# Designing a nanobody against a helix-turn-helix domain

A glutamate near the start of a helix marks this site, an acidic surface that also includes alanine, leucine and valine. The target is a helix-turn-helix type 11 domain-containing protein from Alphaproteobacteria, and the binder is a 126-residue nanobody.

Target sequence: MPYDRSAAISERHETLLELIESGGRSAAALAEAVGVSQPTINRDLSYLRKKGHAIKARRLPVGWAYELDGSKRSRSTAAGKRA

Starting nanobody: EVQLVESGGGLVQPGGSLRLSCAASGFTISDYSMSWVRQAPGKGLEWIGRITRRGVAFYNPSLKSLVTISRDNSKNTLYLQMNSLRAEDTATYYCARFNPSLLSYGPNRIDALDYWGQGTTVTVSS

Predicted starting complex, target first:
Amino acid sequence: MPYDRSAAISERHETLLELIESGGRSAAALAEAVGVSQPTINRDLSYLRKKGHAIKARRLPVGWAYELDGSKRSRSTAAGKRA
Amino acid sequence: EVQLVESGGGLVQPGGSLRLSCAASGFTISDYSMSWVRQAPGKGLEWIGRITRRGVAFYNPSLKSLVTISRDNSKNTLYLQMNSLRAEDTATYYCARFNPSLLSYGPNRIDALDYWGQGTTVTVSS
């Protein structure tokens, strides 16, 4: 970054990490929650991955949902997303 | 039971400084983003800033040079340092817990606050 990021962009990135940590949201749901376009979310996710955040996408019937890899989730609790 | 208790308010002269405290109980403060909000007499709520779970602070641009948010996780306490106070900073100051799951549209800095303290009053007067 040629300068400290604007406070609004940095805040959005931190909010996204908090939302992604709880899991289960598509790019569209993330965009709606923080009030930006889906292309902006895609750029944000690319940036956060580049910064080292372990963001992975999980396929759902209607699209992708994002989550943090290596969260406190145990192996025995990883199942059950489909009922 | 979740509780937030603000303290440290009082009378201060213009140009002065004040540090407010917010003691949290019933939850671990580092598990949530925490916010400060104020309400001047006869006015609406004004968001001051938020400190995230990772310890990164964001501020209302109009207040950024005047305020600093910090926390002490070992004391489960949030702080607001205010400098160069003016009469228009007279308000009741609240700490509140941010719940990003309550976001539904746009940057929502107040509507996503699920628990609030009772407030502490700061009066800036010569």
């Amino acid at each position: 970054m040629p300068y400290d990021r604007s406070a609004a962009i940095s805040e959005r990135h931190e909010t996204l990490l908090e939302l992604i940590e709880s899991g289960g949201r598509s790019a569209a749901a993330l965009a709606e929650a923080v009030g930006v376009s889906q292309p902006t979310i895609n750029r944000d996710l690319s940036y956060l991955r580049k910064k080292g955040h372990a963001i992975k996408a999980r396929r759902l019937p209607v699209g992708w949902a994002y989550e943090l890899d290596g969260s406190k989730r145990s192996r025995s609790t990883a199942a059950g997303k489909r009922a | 039971e979740v509780q937030l208790v603000e303290s440290g308010g009082g009378l201060v002269q213009p140009g002065g400084s004040l540090r407010l405290s917010c003691a949290a109980s019933g939850f671990t403060i580092s598990d949530y983003s925490m916010s400060w909000v104020r309400q001047a007499p006869g006015k609406g709520l004004e968001w001051i800033g938020r400190i995230t779970r990772r310890g990164v602070a964001f501020y209302n641009p109009s207040l950024k040079s005047l305020v600093t948010i910090s926390r002490d996780n070992s004391k489960n306490t949030l702080y607001l340092q205010m400098n160069s106070l003016r009469a228009e900073d007279t308000a009741t100051y609240y700490c509140a817990r941010f719940n990003p799951s309550l976001l539904s549209y746009g940057p929502n800095r107040i509507d996503a606050l699920d628990y609030w303290g009772q407030g502490t009053t700061v009066t800036v007067s010569s």

Every structure and every verdict on binding here comes from computation, not experiment. Residues are numbered sequentially along each chain, not by an antibody scheme. Each step changes the binding loops (CDR1, CDR2 or CDR3) of the best design so far, beginning with the starting nanobody, which cannot be placed reliably on the target.

## Step 1: V56N

What happens when V56N puts a polar amide in place of a CDR2 valine?

Prediction: The change is tolerated, and the design ranks about the same. Neither version has a dependable pose, so there are no contacts to compare. The starting design is kept.

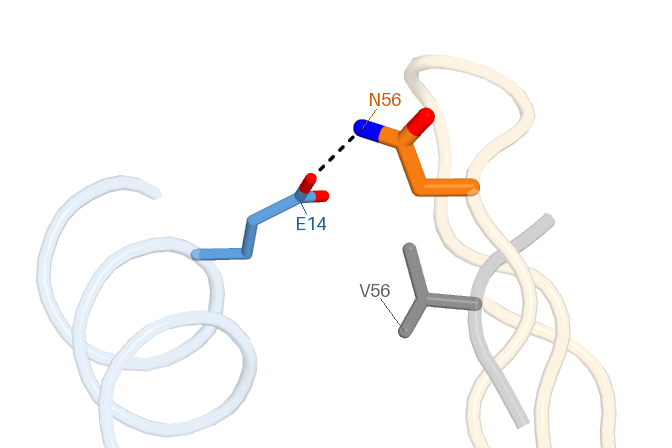
V56N near target Glu14, with the old side chain in gray, the new one in orange and the target residue in blue. Here and below, any dashes link polar atoms that lie close in one sampled model; the discussion ignores those that don't recur across predictions.

## Step 2: S33Y and P107Y

How does the binder fare with added tyrosines, S33Y in CDR1 and P107Y in CDR3?

Prediction: It ranks lower, and the pair is dropped. Its placement is uncertain both before and after, so contacts cannot explain the decline.

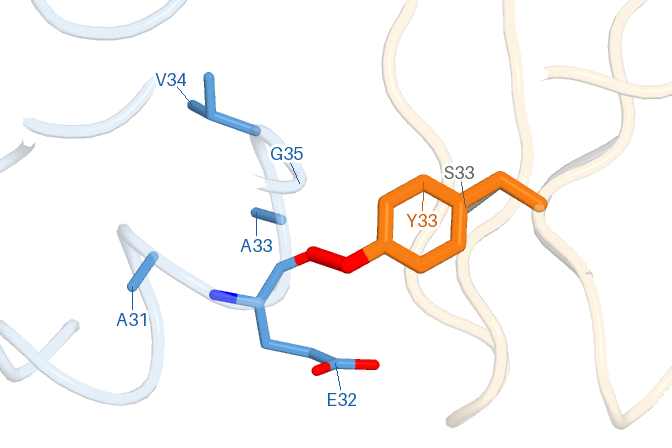
S33Y with target residues Ala31 to Gly35, the old binder laid onto the new pose.

## Step 3: Y105G and R109H

What follows when CDR3 takes Y105G and R109H together?

Prediction: The pair is advantageous and gives the best design so far. A credible pose emerges, in which binder Gly105 hydrogen bonds with target Glu32, backbone to backbone. Binder His109 rests against target Glu11 and hydrogen bonds to it. Glycine's flexibility may let the loop approach closely, but this step does not separate the two changes.

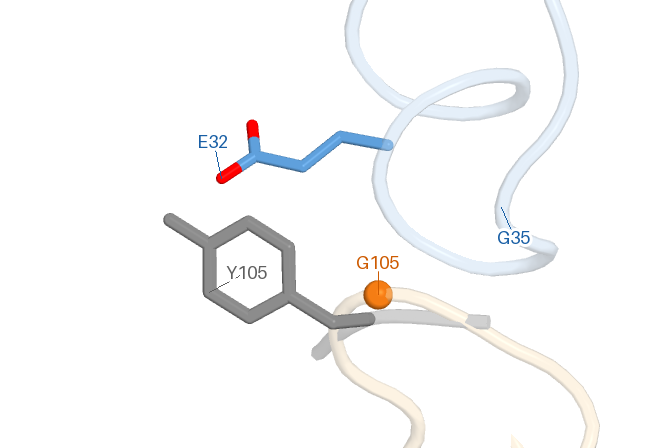
Y105G with target Glu32 and Gly35.

## Step 4: S33Y, R50Q, S101R and L103S

Where does the design rank with S33Y in CDR1, R50Q in CDR2, and S101R and L103S in CDR3?

Prediction: It ranks far lower and is set aside. Beforehand, binder Arg50 forms salt bridges with target Glu11 and Glu18 and a hydrogen bond to Thr15. Binder Ser101 hydrogen bonds to target Arg25, binder Leu103 lies against target Ala33, and binder Ser33 grazes target Glu18. Afterward, no reliable pose remains. Removing positive charge near the glutamates and adding it near an arginine could both hurt, though neither is tested alone.

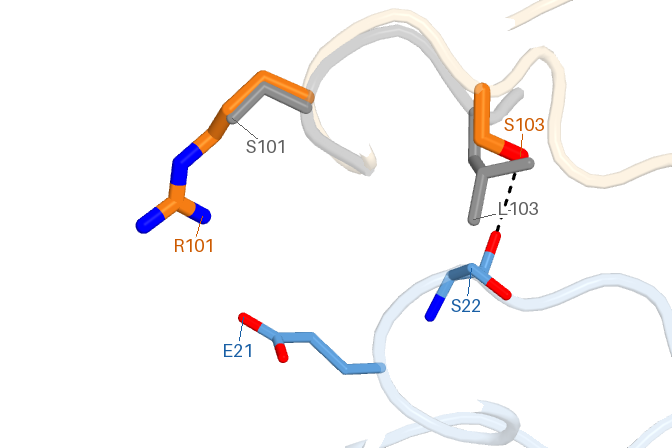
L103S and S101R with target Glu21 and Ser22, the old binder laid onto the new pose.

## Step 5: P107I

What does exchanging proline for isoleucine, P107I, do in CDR3?

Prediction: The design ranks far higher and becomes the best design so far. Proline only brushes target Val34, whereas isoleucine nestles among target Glu11, Arg12, Thr15 and Val34. Its branched, nonpolar side chain probably fills space that proline leaves open. Even charged residues offer carbon-rich stems for such packing.

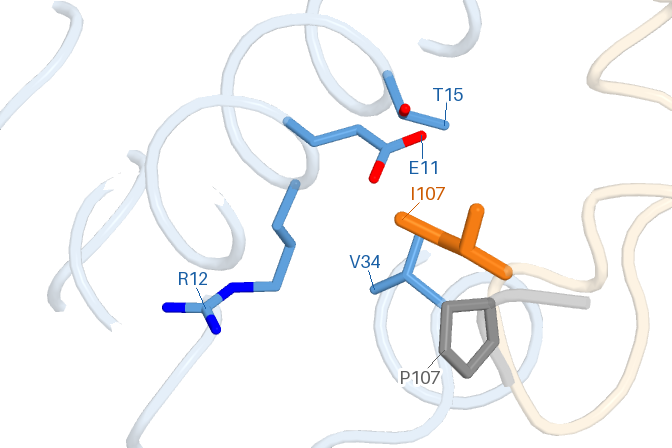
P107I with target Glu11, Arg12, Thr15 and Val34.

## Step 6: T52A

What comes of trimming a CDR2 threonine with T52A?

Prediction: The change is tolerated but not carried forward. Alanine sits against target Glu14 as threonine does, suggesting that the hydroxyl is dispensable. Binder Arg53 gains packing and a backbone hydrogen bond with target Glu18, and binder Arg54 reaches target Leu17, while binder Val56 loses touch with target Glu14.

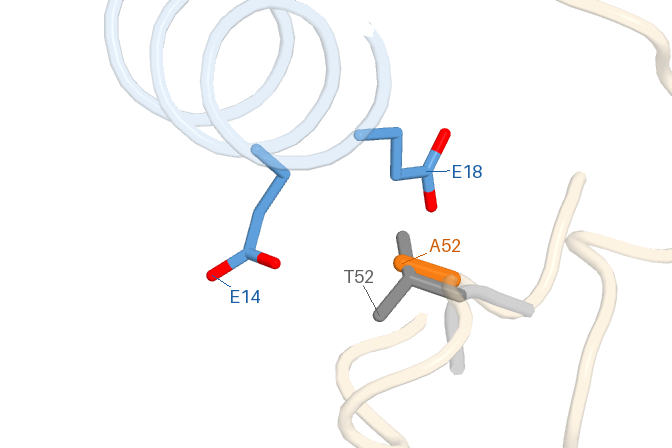
T52A with target Glu14 and Glu18.

## Step 7: V56H

How does histidine compare with valine when CDR2 takes V56H?

Prediction: The two rank about level, so valine stays. Histidine keeps the packing against target Glu14 and adds a hydrogen bond to it. Binder Arg53 and Arg54 also settle against target Glu18 and Leu17, respectively. Extra contacts need not raise a design's rank.

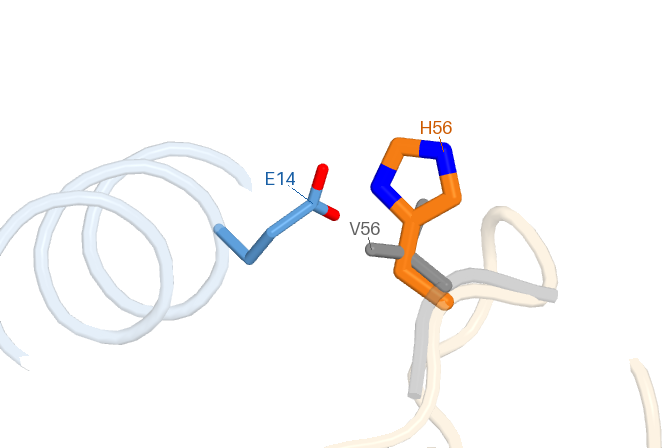
V56H with target Glu14.

## Step 8: F58G

What is the effect of F58G, which removes an aromatic side chain from CDR2?

Prediction: The change is severely damaging and is discarded. Binder Phe58 lies across target Ser10, Glu11 and Glu14, and with glycine the binder has no trustworthy placement. The ring probably provides a broad resting surface on the helix.

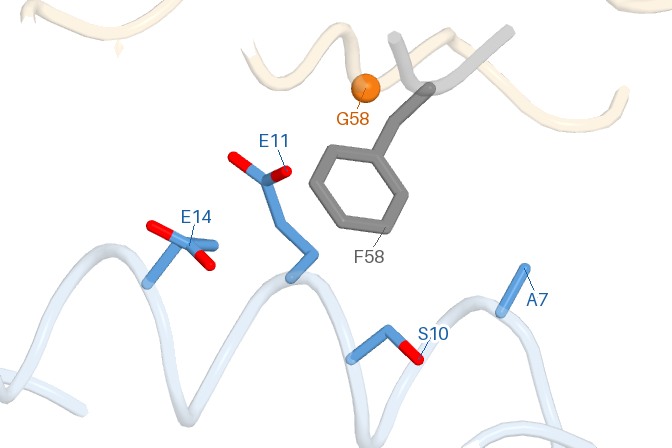
F58G with target Ala7, Ser10, Glu11 and Glu14.

## Step 9: H109R

What happens if H109R restores the original CDR3 arginine?

Prediction: The design ranks lower, so histidine is retained. Arginine forms a salt bridge with target Glu11, replacing histidine's hydrogen bond and packing. A close fit seems to matter more here than a full positive charge.

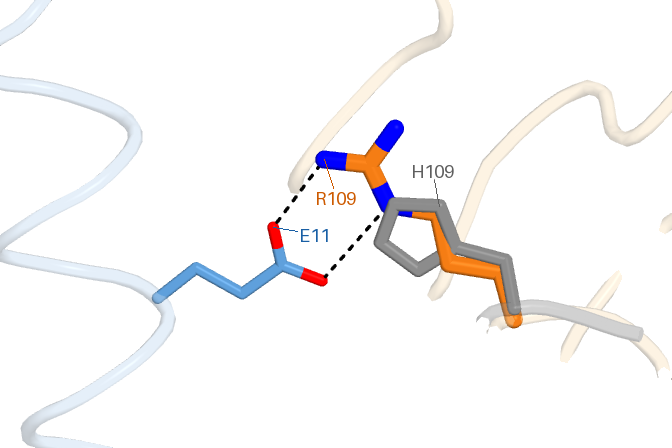
H109R with target Glu11.

## Step 10: S33E, R54L, F58H and S104K

How do S33E in CDR1, R54L and F58H in CDR2, and S104K in CDR3 perform together?

Prediction: The set is highly damaging and is not kept. Previously, binder Arg54 leans on target Glu14 and forms a salt bridge with it, binder Phe58 covers the helix, and binder Ser104 hydrogen bonds to target Glu32. The variant's pose is too uncertain to read. Losing those contacts may contribute, as may placing an acid at binder position 33 near target Glu18.

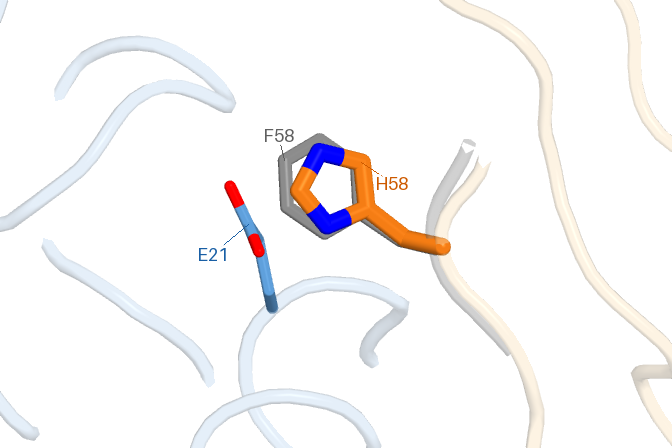
F58H with target Glu21, the old binder laid onto the new pose.

## Step 11: F58T

What results when F58T swaps the CDR2 ring for a small polar side chain?

Prediction: The variant ranks far lower, and phenylalanine stays. Threonine hydrogen bonds to target Glu11 and still meets Glu14, but the packing against Ser10 and Glu11 disappears. Binder Arg54 also stops resting on target Glu14. The hydrogen bond apparently cannot replace the ring's surface.

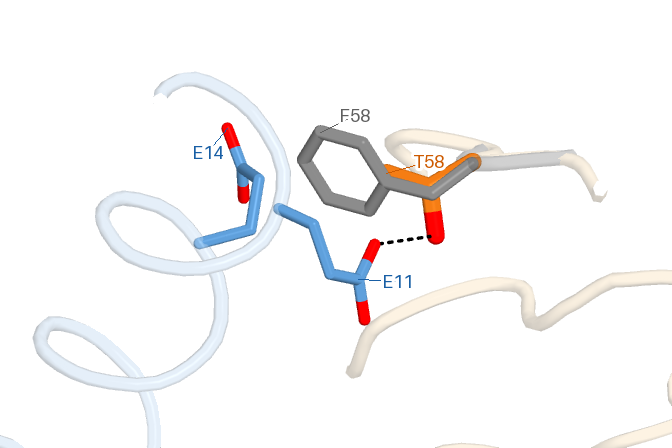
F58T with target Glu11 and Glu14, the old binder laid onto the new pose.

## Step 12: I107F and H109R

How does the design respond to I107F combined with H109R in CDR3?

Prediction: The pair is strongly damaging and is dropped. Phenylalanine merely skims target Gly35, without isoleucine's packing, and arginine again trades histidine's contacts for a salt bridge with target Glu11. The fall exceeds that of H109R alone, suggesting that I107F adds a cost.

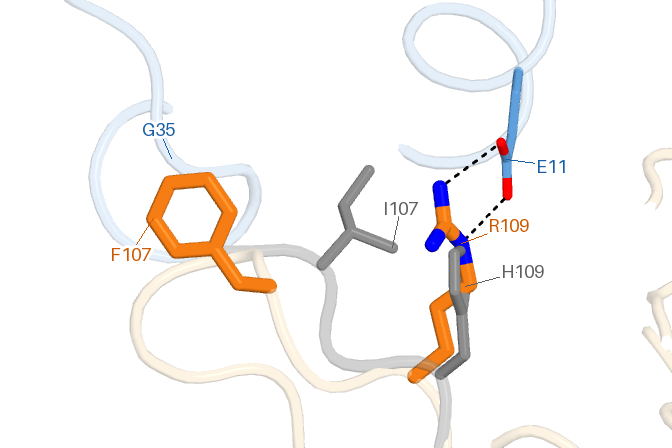
I107F and H109R with target Glu11 and Gly35.

## Step 13: I107F

What does I107F do by itself?

Prediction: The design ranks lower, leaving isoleucine in place. The ring contacts target Glu11, Thr15 and Val34 but misses Arg12. The backbone hydrogen bond from binder Gly106 moves from target Ala33 to Glu32, hinting that the loop adjusts to accommodate the bulkier side chain.

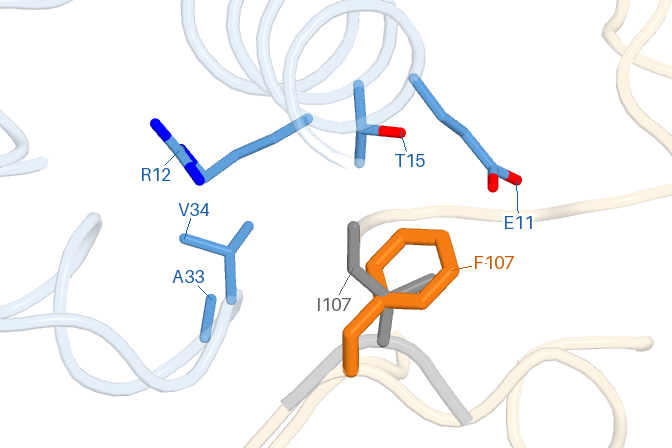
I107F with target Glu11, Arg12, Thr15, Ala33 and Val34.

## Step 14: R50K, R53S, S101L and I107D

What is the outcome of R50K and R53S in CDR2 with S101L and I107D in CDR3?

Prediction: This combination ranks far lower and is discarded. The pose shifts, and binder Asp107 finds no lasting contact where isoleucine fits closely. Binder Lys50 keeps a salt bridge with target Glu11 but lacks arginine's links to Thr15 and Glu18. R53S removes a salt bridge with target Glu21, and S101L removes the serine's hydrogen bond to target Arg25.

New contacts elsewhere, including binder Phe98 against target Glu18, do not compensate. An aspartate near target Glu11 is a plausible liability, but its share of the loss is unknown.

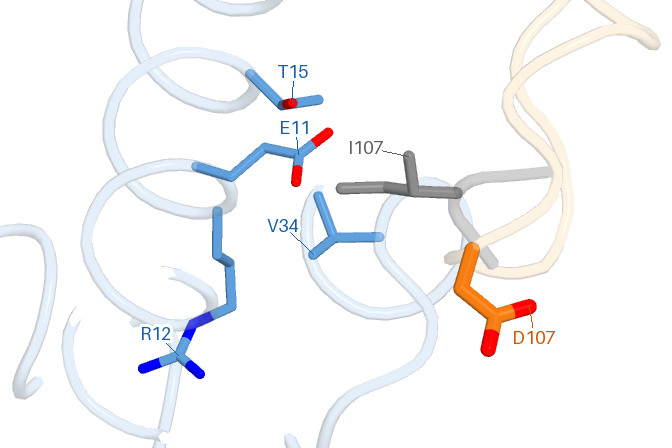
I107D with target Glu11, Arg12, Thr15 and Val34.

## Step 15: S33K, F58V, S104D and G106D

Where do S33K in CDR1, F58V in CDR2, and S104D and G106D in CDR3 leave the design?

Prediction: They are very damaging together, and none is kept. The binder can no longer be placed with confidence. It gives up the Phe58 ring, along with Ser104 and Gly106, which hydrogen bond to target Glu32 and Ala33, respectively. The new aspartates may also repel target Glu32, although no single cause is isolated.

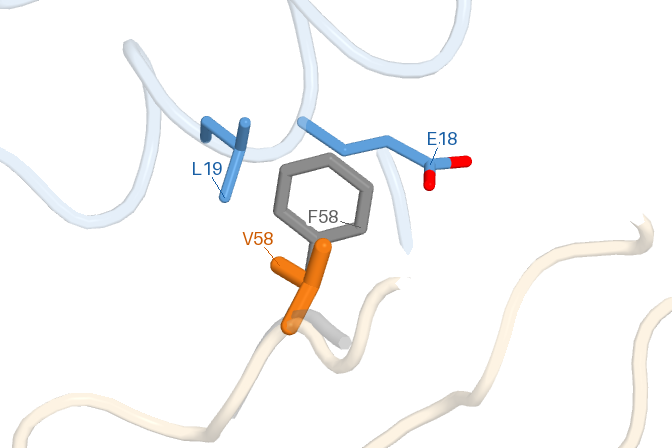
F58V with target Glu18 and Leu19, the old binder laid onto the new pose.

## Step 16: S33G, T52A, R53T and A57T

What happens with S33G in CDR1 plus T52A, R53T and A57T in CDR2?

Prediction: The set is advantageous, and all four changes are carried forward. Binder Arg53 forms a salt bridge with target Glu21 but sits near the like charge of target Arg73. Threonine instead packs against target Glu18, hydrogen bonding to it through both backbone and side chain. Binder Gly33 still only grazes target Glu18, binder Ala52 stays against target Glu14, and binder position 57 remains without a steady contact.

Elsewhere, binder Arg54 gains contact with target Leu17, while binder Arg50 and Pro100 lose their links to target Glu18. The fit of Thr53 and relief of repulsion may explain the gain, but only T52A has been tried alone, and it was neutral.

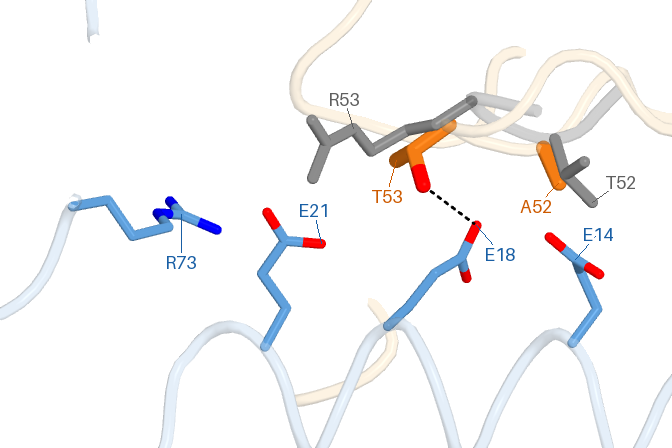
R53T and T52A with target Glu14, Glu18, Glu21 and Arg73.

## The resulting design

The overall best design comes from step 16 and carries S33G, T52A, R53T, A57T, Y105G, P107I and R109H. It ranks far higher than the start and has a confidently predicted interface.

Final sequence: EVQLVESGGGLVQPGGSLRLSCAASGFTISDYGMSWVRQAPGKGLEWIGRIATRGVTFYNPSLKSLVTISRDNSKNTLYLQMNSLRAEDTATYYCARFNPSLLSGGINHIDALDYWGQGTTVTVSS

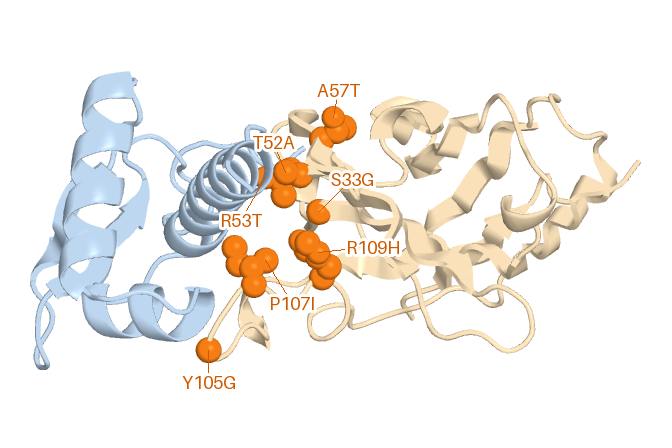
The final complex, with the target in pale blue, the binder in pale orange and side chains that differ from the start as orange spheres.

## What this target wants from a binder

The predictions favor nonpolar packing around target Glu11. The clearest preferences are for phenylalanine at binder position 58, over glycine or threonine, and isoleucine at 107, over proline or phenylalanine. At 109, a compact, hydrogen-bonding histidine is preferred to arginine.

In the modelled interface, binder Arg50 and Arg54 supply positive charge to target Glu11 and Glu14, and binder Thr53 hydrogen bonds to target Glu18. In CDR3, the small Ser104, Gly105 and Gly106 hydrogen bond along target Glu32 and Ala33, while binder Pro100, Ser101 and Leu103 meet target Leu19, Arg25 and Ala33, respectively. Support for these choices is less direct, since none is tested alone. Binder positions 52 and 56 tolerate the alternatives tried.

The predictions argue against shrinking binder Phe58 or giving position 107 an aromatic ring. More tentatively, they disfavor adding acids to CDR3 or replacing binder Arg50 and Arg54.